Engineer: The target is a bacterial OmpR/PhoB-type domain-containing protein. How does an antibody Fv grip a site where greasy helical side chains lie among lysines, arginines and loops?

Analyst: It has to cover the nonpolar surface while giving charges and exposed backbone suitable partners. All structures and binding effects here are computed predictions, not measurements.

Engineer: The target sequence is: MNGREVKLTRKEFDLLADLLRNRGRVQRRERLLQRVWGYEYPGETRTVDVHVRRLRKKLGPPADDWIETVVGVGYRVRAGD

The starting Fv, numbered sequentially along each chain, is: VH: EVQLLESGGGLVQPGGSLRLSCAASGFTFSEKNMMWVRQAPGKGLEWVSGISFNGGITVYADSVKGRFTISRDNSKNTLYLQMNSLRAEDTAVYYCAYTSFLGGQYVGFGIWGQGTMVTVSS VL: DIQMTQSPSTLSASVGDRVTITCRASQSVGSDLAWYQQKPGKAPKLLIYKASSLQSGVPSRFSGSGSGTEFTLTISSLQPDDFATYYCQQYDDSWTFGQGTKVEIK

Here is the predicted structure of the unmutated complex.
Amino acid sequence: MNGREVKLTRKEFDLLADLLRNRGRVQRRERLLQRVWGYEYPGETRTVDVHVRRLRKKLGPPADDWIETVVGVGYRVRAGD
Amino acid sequence: EVQLLESGGGLVQPGGSLRLSCAASGFTFSEKNMMWVRQAPGKGLEWVSGISFNGGITVYADSVKGRFTISRDNSKNTLYLQMNSLRAEDTAVYYCAYTSFLGGQYVGFGIWGQGTMVTVSS
Amino acid sequence: DIQMTQSPSTLSASVGDRVTITCRASQSVGSDLAWYQQKPGKAPKLLIYKASSLQSGVPSRFSGSGSGTEFTLTISSLQPDDFATYYCQQYDDSWTFGQGTKVEIK
């Protein structure tokens, strides 16, 4: 599954890579916003939600099931088997 | 001391292939997303390709998609670029670089190698 | 795709001059902009990230400003070591460089 050929923006690439780096652990929306968009980004954490939606759409089944929503907290890529 | 060292450049005919290597030292290679950037003689910089820390995600510029393949071997601390179906416009110095986060903030391409020259000519 | 246009393409200046280089994006990149310095035969060196943040080890005479579509790199008092080519780079949706601005000795 390495090297999937999907057209990702920089934000989508960095977001997915960050979730994979922390796979199995829930990443808070504000932390994801900070790491991918930066400390000085004026936008709201819903920006993360929009990009996760775009990622799920671009990745498609079964890869889109990797990214789990943890309601009220954030997102994680499951640890895998 | 952080270092990136490219190798594998050379002269190759149009339609040929070449594999570039980038040896990393002085940092935890397996934690870094890596990039290739090229510069044609007398011209500006052009991003070519990127790969995530674990190799699971790859991205390519439209100009090289389908012809170039980025890969990495974290056990050897080495980044690769397989270049196939080479064209004259691929003639450039090729740099490897990594994106860094400082205090959880993206800082651009903070560390670059010295580059390796690829010449595609009849 | 976002295009990055620098001006001027070439700039002649003397030691001690204040130098200003402009970078314009074809659409907003927020503050996701970096500046690099490159000398002949050398790899680029990161100067500024996030439009205005100074990279560690970069002299304080360098500063960056702007957001959205227009950005400026300023060298407050040009030194001999500053004669080089400068590139902006947007990293909002991709990794796109400007065409470069060469700063030459007058």

Does heavy-chain p.Phe53Ser compromise recognition?

Analyst: Yes, predicted recognition suffers severely. In CDR-H2, Phe53 rests against target Ala17, Leu20 and Arg21, and with serine the Fv finds no reliable placement. A small polar group probably cannot cover that patch. The starting design remains the current lead.

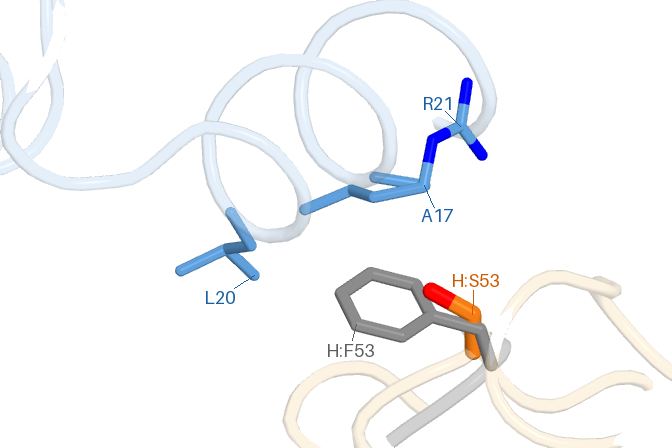
Heavy-chain p.Phe53Ser by target Ala17, Leu20 and Arg21, with the old side chain gray, the new orange and target residues blue. Each close-up shows one of several predicted models, with close polar atoms joined by dashes; the text goes by what most predictions agree on, which may be fewer bonds.

Engineer: Does light-chain p.Tyr91Phe raise, lower or preserve binding?

Analyst: It raises predicted binding and becomes the current lead. This CDR-L3 residue keeps its backbone hydrogen bond to target Arg10 and now also packs against it, although heavy-chain Gly55 loses its backbone bond with target Gly3. The spot may prefer a ring without a polar tip.

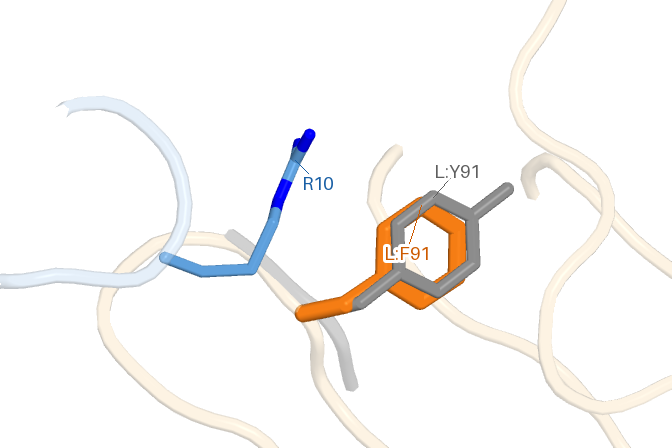
Light-chain p.Tyr91Phe beside target Arg10.

Engineer: Rank heavy-chain p.Gln105Phe + light-chain p.Asp92Gln against the current lead.

Analyst: The current lead is predicted to bind far more strongly, and stays. Its Gln105, in CDR-H3, hydrogen-bonds and packs with target Tyr39, while Asp92 forms a salt bridge and backbone bond with target Lys11. The variant has no dependable pose. Losing either the polar amide or the negative charge could be responsible.

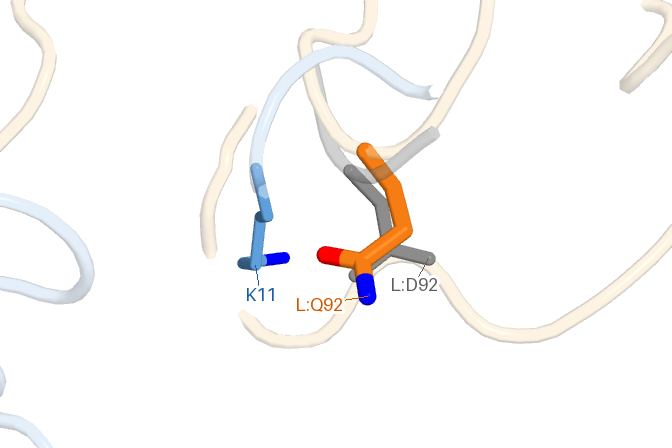
Light-chain p.Asp92Gln near target Lys11, with the variant overlaid on the earlier design's pose.

Engineer: Briefly, light-chain p.Ser94Gly and binding?

Analyst: The prediction is impaired binding, so it is dropped. Both residues only graze target Arg10. Heavy-chain Tyr106 gains packing on that arginine, but light-chain Asp92 loses its backbone bond to target Lys11. Glycine may loosen CDR-L3.

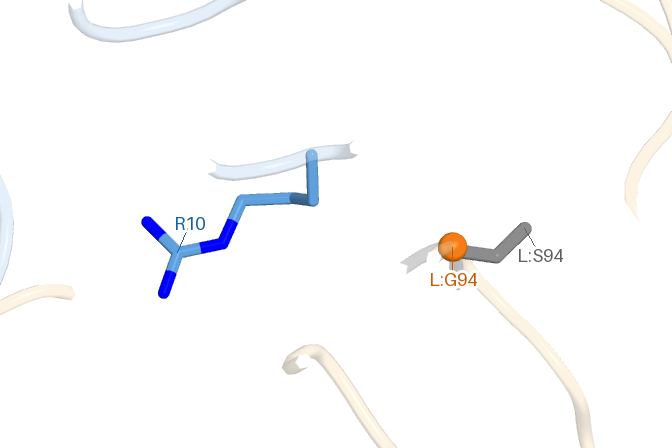
Light-chain p.Ser94Gly near target Arg10.

Engineer: Does heavy-chain p.Gly56Ile + p.Gln105Pro compromise recognition?

Analyst: No, modelled recognition improves, and both are kept. Position 56 shifts from brushing target Met1 and Asn2 to brushing Leu20. Proline gives up the target Tyr39 contacts for light touches on Gln34, Arg35 and Gly38, while heavy-chain Tyr106 settles against target Arg10. Such faint contacts explain little. Loop stiffening is plausible, but neither mutation can be credited alone.

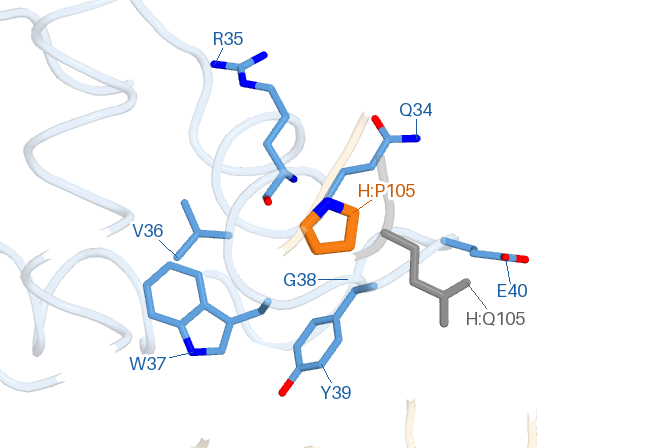
Heavy-chain p.Gln105Pro beside the target stretch from Gln34 to Glu40.

Engineer: Which way does heavy-chain p.Pro105Gln + light-chain p.Phe91Tyr move binding?

Analyst: Sharply down in the prediction, so neither reversion stays. Gln105 only skims target Tyr39. Tyr91 retains the backbone bond to target Arg10, but both it and heavy-chain Tyr106 stop packing there. Uncovering that arginine may contribute.

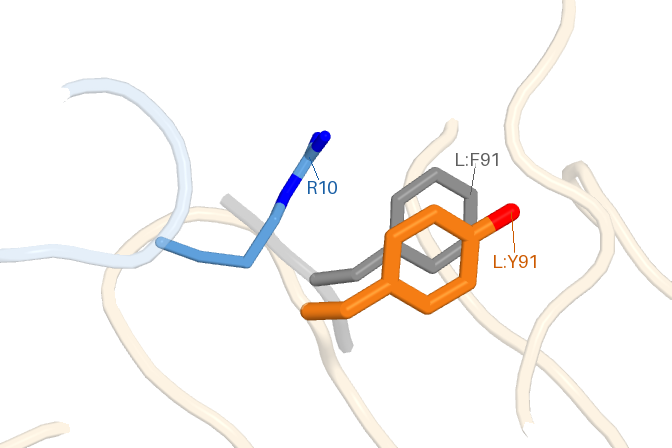
Light-chain p.Phe91Tyr next to target Arg10.

Engineer: Which binds more strongly, light-chain p.Lys50Tyr + p.Phe91Gln or the current lead?

Analyst: The current lead, by a wide predicted margin. In CDR-L2, Lys50 hydrogen-bonds to the backbone of target Trp37, whereas tyrosine merely brushes Trp37, Glu40 and Tyr41. Gln91 keeps its backbone bond, but packing on target Arg10 disappears for it and heavy-chain Tyr106. A new backbone bond between heavy-chain Ile56 and target Gly3 apparently cannot compensate. The pair is discarded.

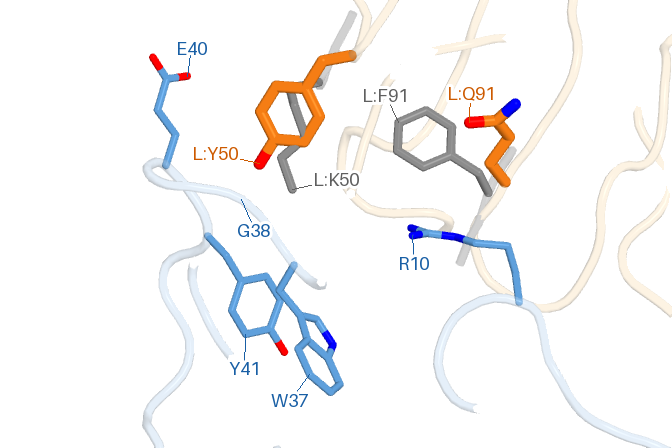
Light-chain p.Lys50Tyr + p.Phe91Gln with target Arg10, Trp37, Gly38, Glu40 and Tyr41.

Engineer: In short, heavy-chain p.Tyr106Ser + light-chain p.Asp93Glu?

Analyst: No appreciable effect is predicted, so the current lead holds. Serine largely surrenders tyrosine's packing on target Arg10 and Asp14, while heavy-chain Pro105 gains contact with target Trp37. Glu93 preserves aspartate's packing on target Thr9 and backbone bond with Arg10. Losses and gains may cancel.

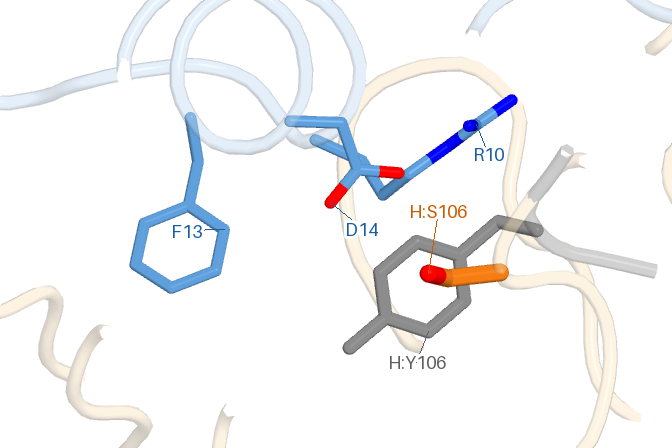
Heavy-chain p.Tyr106Ser near target Arg10, Phe13 and Asp14.

Engineer: Does recognition suffer with heavy-chain p.Pro105Ser + light-chain p.Phe91Tyr?

Analyst: Yes, greatly in the model, and both are rejected. Proline's light touches give way to a serine with no persistent contact, though heavy-chain Tyr60 picks up target Glu5. This time Tyr91 keeps both its bond and its packing with target Arg10, so lost packing there cannot be the explanation. A floppier CDR-H3 or the added hydroxyl could be.

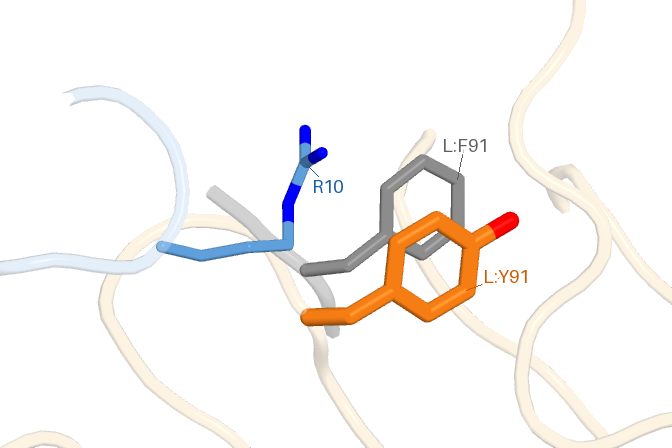
Light-chain p.Phe91Tyr alongside target Arg10.

Engineer: Does heavy-chain p.Asn33Arg raise, lower or preserve binding?

Analyst: It lowers predicted binding drastically and is left out. Asn33, in CDR-H1, lies against target Phe13, while the arginine variant yields no trustworthy arrangement. A long cation probably crowds a spot flanked by the target's own arginines.

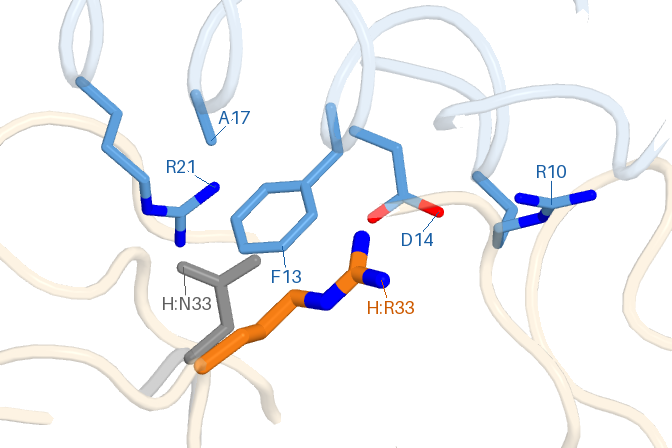
Heavy-chain p.Asn33Arg, superimposed on the earlier design's pose, with target Arg10, Phe13, Asp14, Ala17 and Arg21.

Engineer: How does heavy-chain p.Tyr106Gln rank against the current lead?

Analyst: The variant appears stronger in the prediction and takes over. Glutamine stays against target Asp14 but releases Arg10. Meanwhile, heavy-chain Pro105 gains packing on target Val36 and Trp37, and heavy-chain Ile56 on target Trp66. A slimmer side chain may let the loops settle while still reaching Asp14, which serine scarcely does.

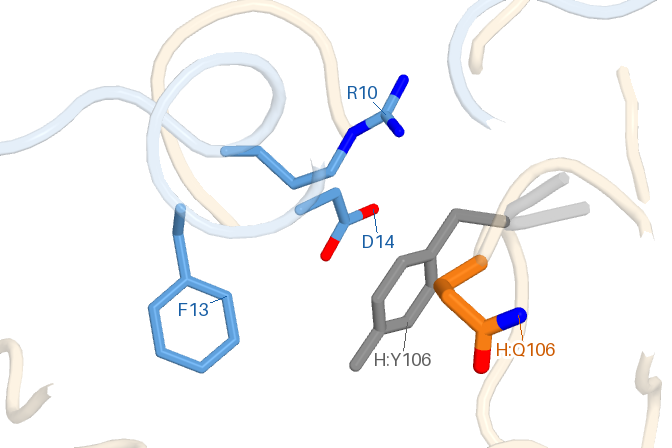
Heavy-chain p.Tyr106Gln near target Arg10, Phe13 and Asp14.

Engineer: Briefly, heavy-chain p.Pro105Leu?

Analyst: It greatly impairs predicted binding, so proline stays. Leucine keeps contact with target Trp37 and Gly38 but loses Val36, and heavy-chain Gln106 leaves target Asp14. Light-chain Asp92 does gain a backbone bond to target Lys11. Proline's compact, constrained ring seems to matter more than greasiness alone.

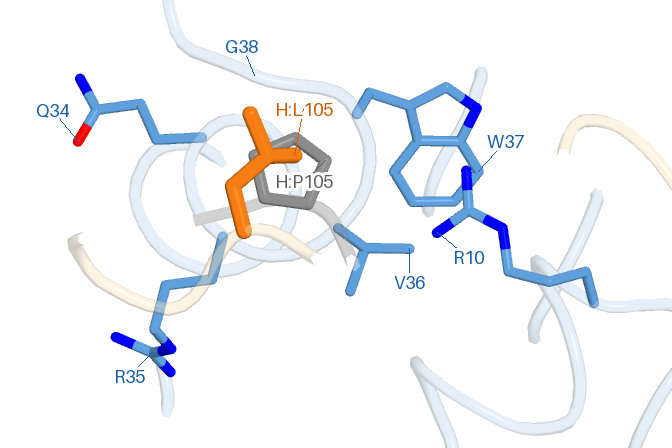
Heavy-chain p.Pro105Leu with target Arg10 and Gln34 through Gly38.

Engineer: Does light-chain p.Asp93Asn compromise recognition?

Analyst: No, predicted recognition is essentially unaffected, and aspartate stays. Both pack on target Thr9. Asparagine adds a backbone bond with target Arg10, and light-chain Asp92 adds one to target Lys11, without evident benefit. Charge at 93 seems dispensable.

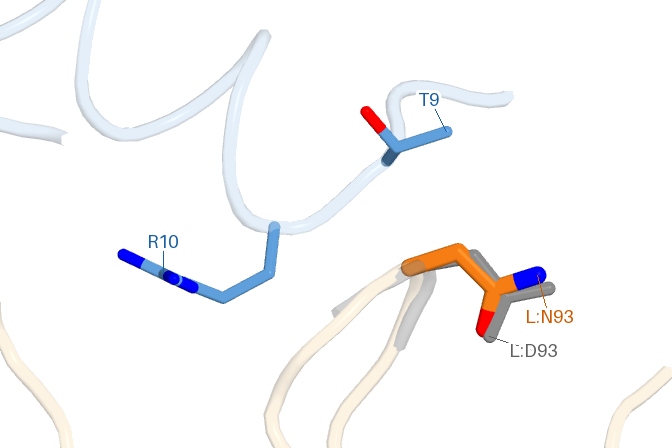
Light-chain p.Asp93Asn beside target Thr9 and Arg10.

Engineer: Does binding rise, fall or hold with heavy-chain p.Ser52Thr + p.Thr58Leu?

Analyst: It rises in the prediction, making this the current lead. Threonine's extra methyl plausibly explains why position 52 now touches target Ala17 as well as Phe13. Position 58 trades a hydrogen bond to target Gly3 for packing on Gly3 and Arg4, plus backbone bonds with Arg4 and Val6. Heavy-chain Ile56 also bonds to the target Arg4 backbone, and heavy-chain Met35 reaches target Phe13, though heavy-chain Ile57 leaves target Ala17 and Leu20. Strand-like pairing may help, but this round cannot separate the mutations.

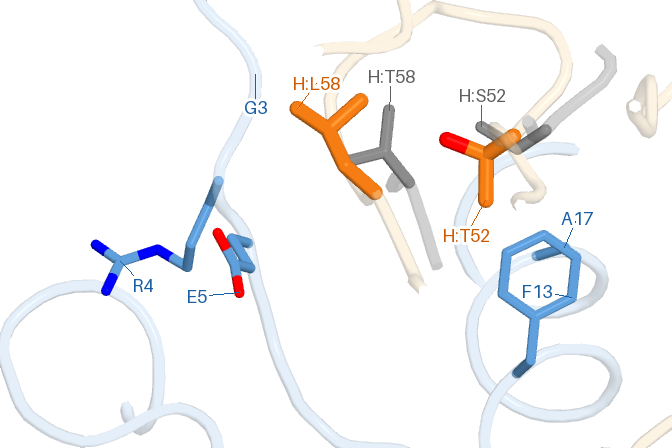
Heavy-chain p.Ser52Thr + p.Thr58Leu with target Gly3, Arg4, Glu5, Phe13 and Ala17.

Engineer: Rank heavy-chain p.Thr52Leu against the current lead.

Analyst: Their predicted binding looks equivalent, so threonine remains. Leucine adds target Leu16 to the Phe13 and Ala17 contacts, and heavy-chain Ile57 gains target Val6. The extra bulk fits but seems to buy nothing.

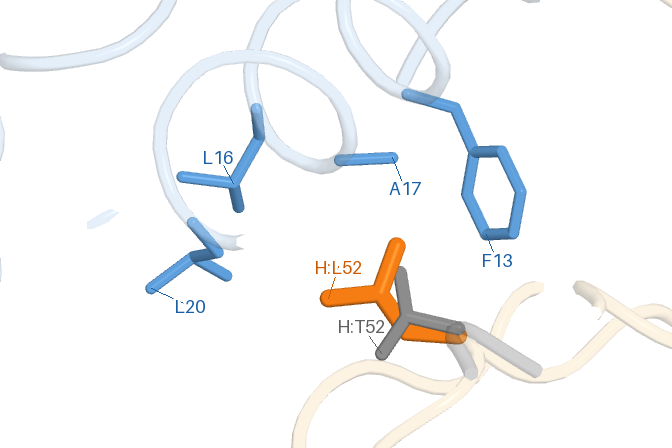
Heavy-chain p.Thr52Leu by target Phe13, Leu16, Ala17 and Leu20.

Engineer: Which design comes out best overall?

Analyst: The one carrying heavy-chain p.Ser52Thr + p.Gly56Ile + p.Thr58Leu + p.Gln105Pro + p.Tyr106Gln and light-chain p.Tyr91Phe. It is predicted to bind far better than the start, with a confidently modelled interface.

Its sequence is: VH: EVQLLESGGGLVQPGGSLRLSCAASGFTFSEKNMMWVRQAPGKGLEWVSGITFNGIILVYADSVKGRFTISRDNSKNTLYLQMNSLRAEDTAVYYCAYTSFLGGPQVGFGIWGQGTMVTVSS VL: DIQMTQSPSTLSASVGDRVTITCRASQSVGSDLAWYQQKPGKAPKLLIYKASSLQSGVPSRFSGSGSGTEFTLTISSLQPDDFATYYCQQFDDSWTFGQGTKVEIK

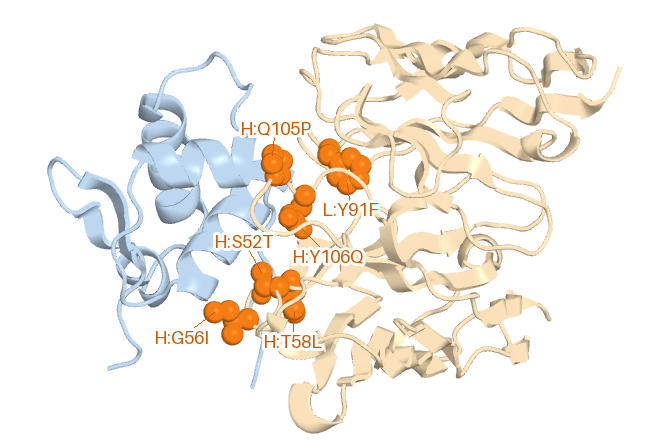
The final complex, with the target pale blue, the binder pale orange and side chains differing from the start as orange spheres.

Engineer: So what does this target want from a binder?

Analyst: The predictions favor nonpolar cover over target Phe13, Ala17 and Leu20, using heavy-chain Phe53 with Thr52, Ile57 and Val59, and light-chain Trp95. Heavy-chain Ile56 and Leu58 pair with the target's N-terminal backbone, though neither is tested alone. In CDR-H3, they favor proline at 105 against target Val36 to Gly38, and glutamine at 106 beside Asp14.

In the light chain, they favor Phe91 against target Arg10. The best design also keeps light-chain Asp32 and Asp92 by the target's Arg10 and Lys11 charges, and light-chain Lys50 at the target Trp37 backbone. Light-chain 93 and heavy-chain 52 allow some variation.

The models argue against serine at heavy-chain 53, arginine at heavy-chain 33, replacing heavy-chain Pro105 and glycine at light-chain 94. Extra contacts alone do not guarantee better predicted binding.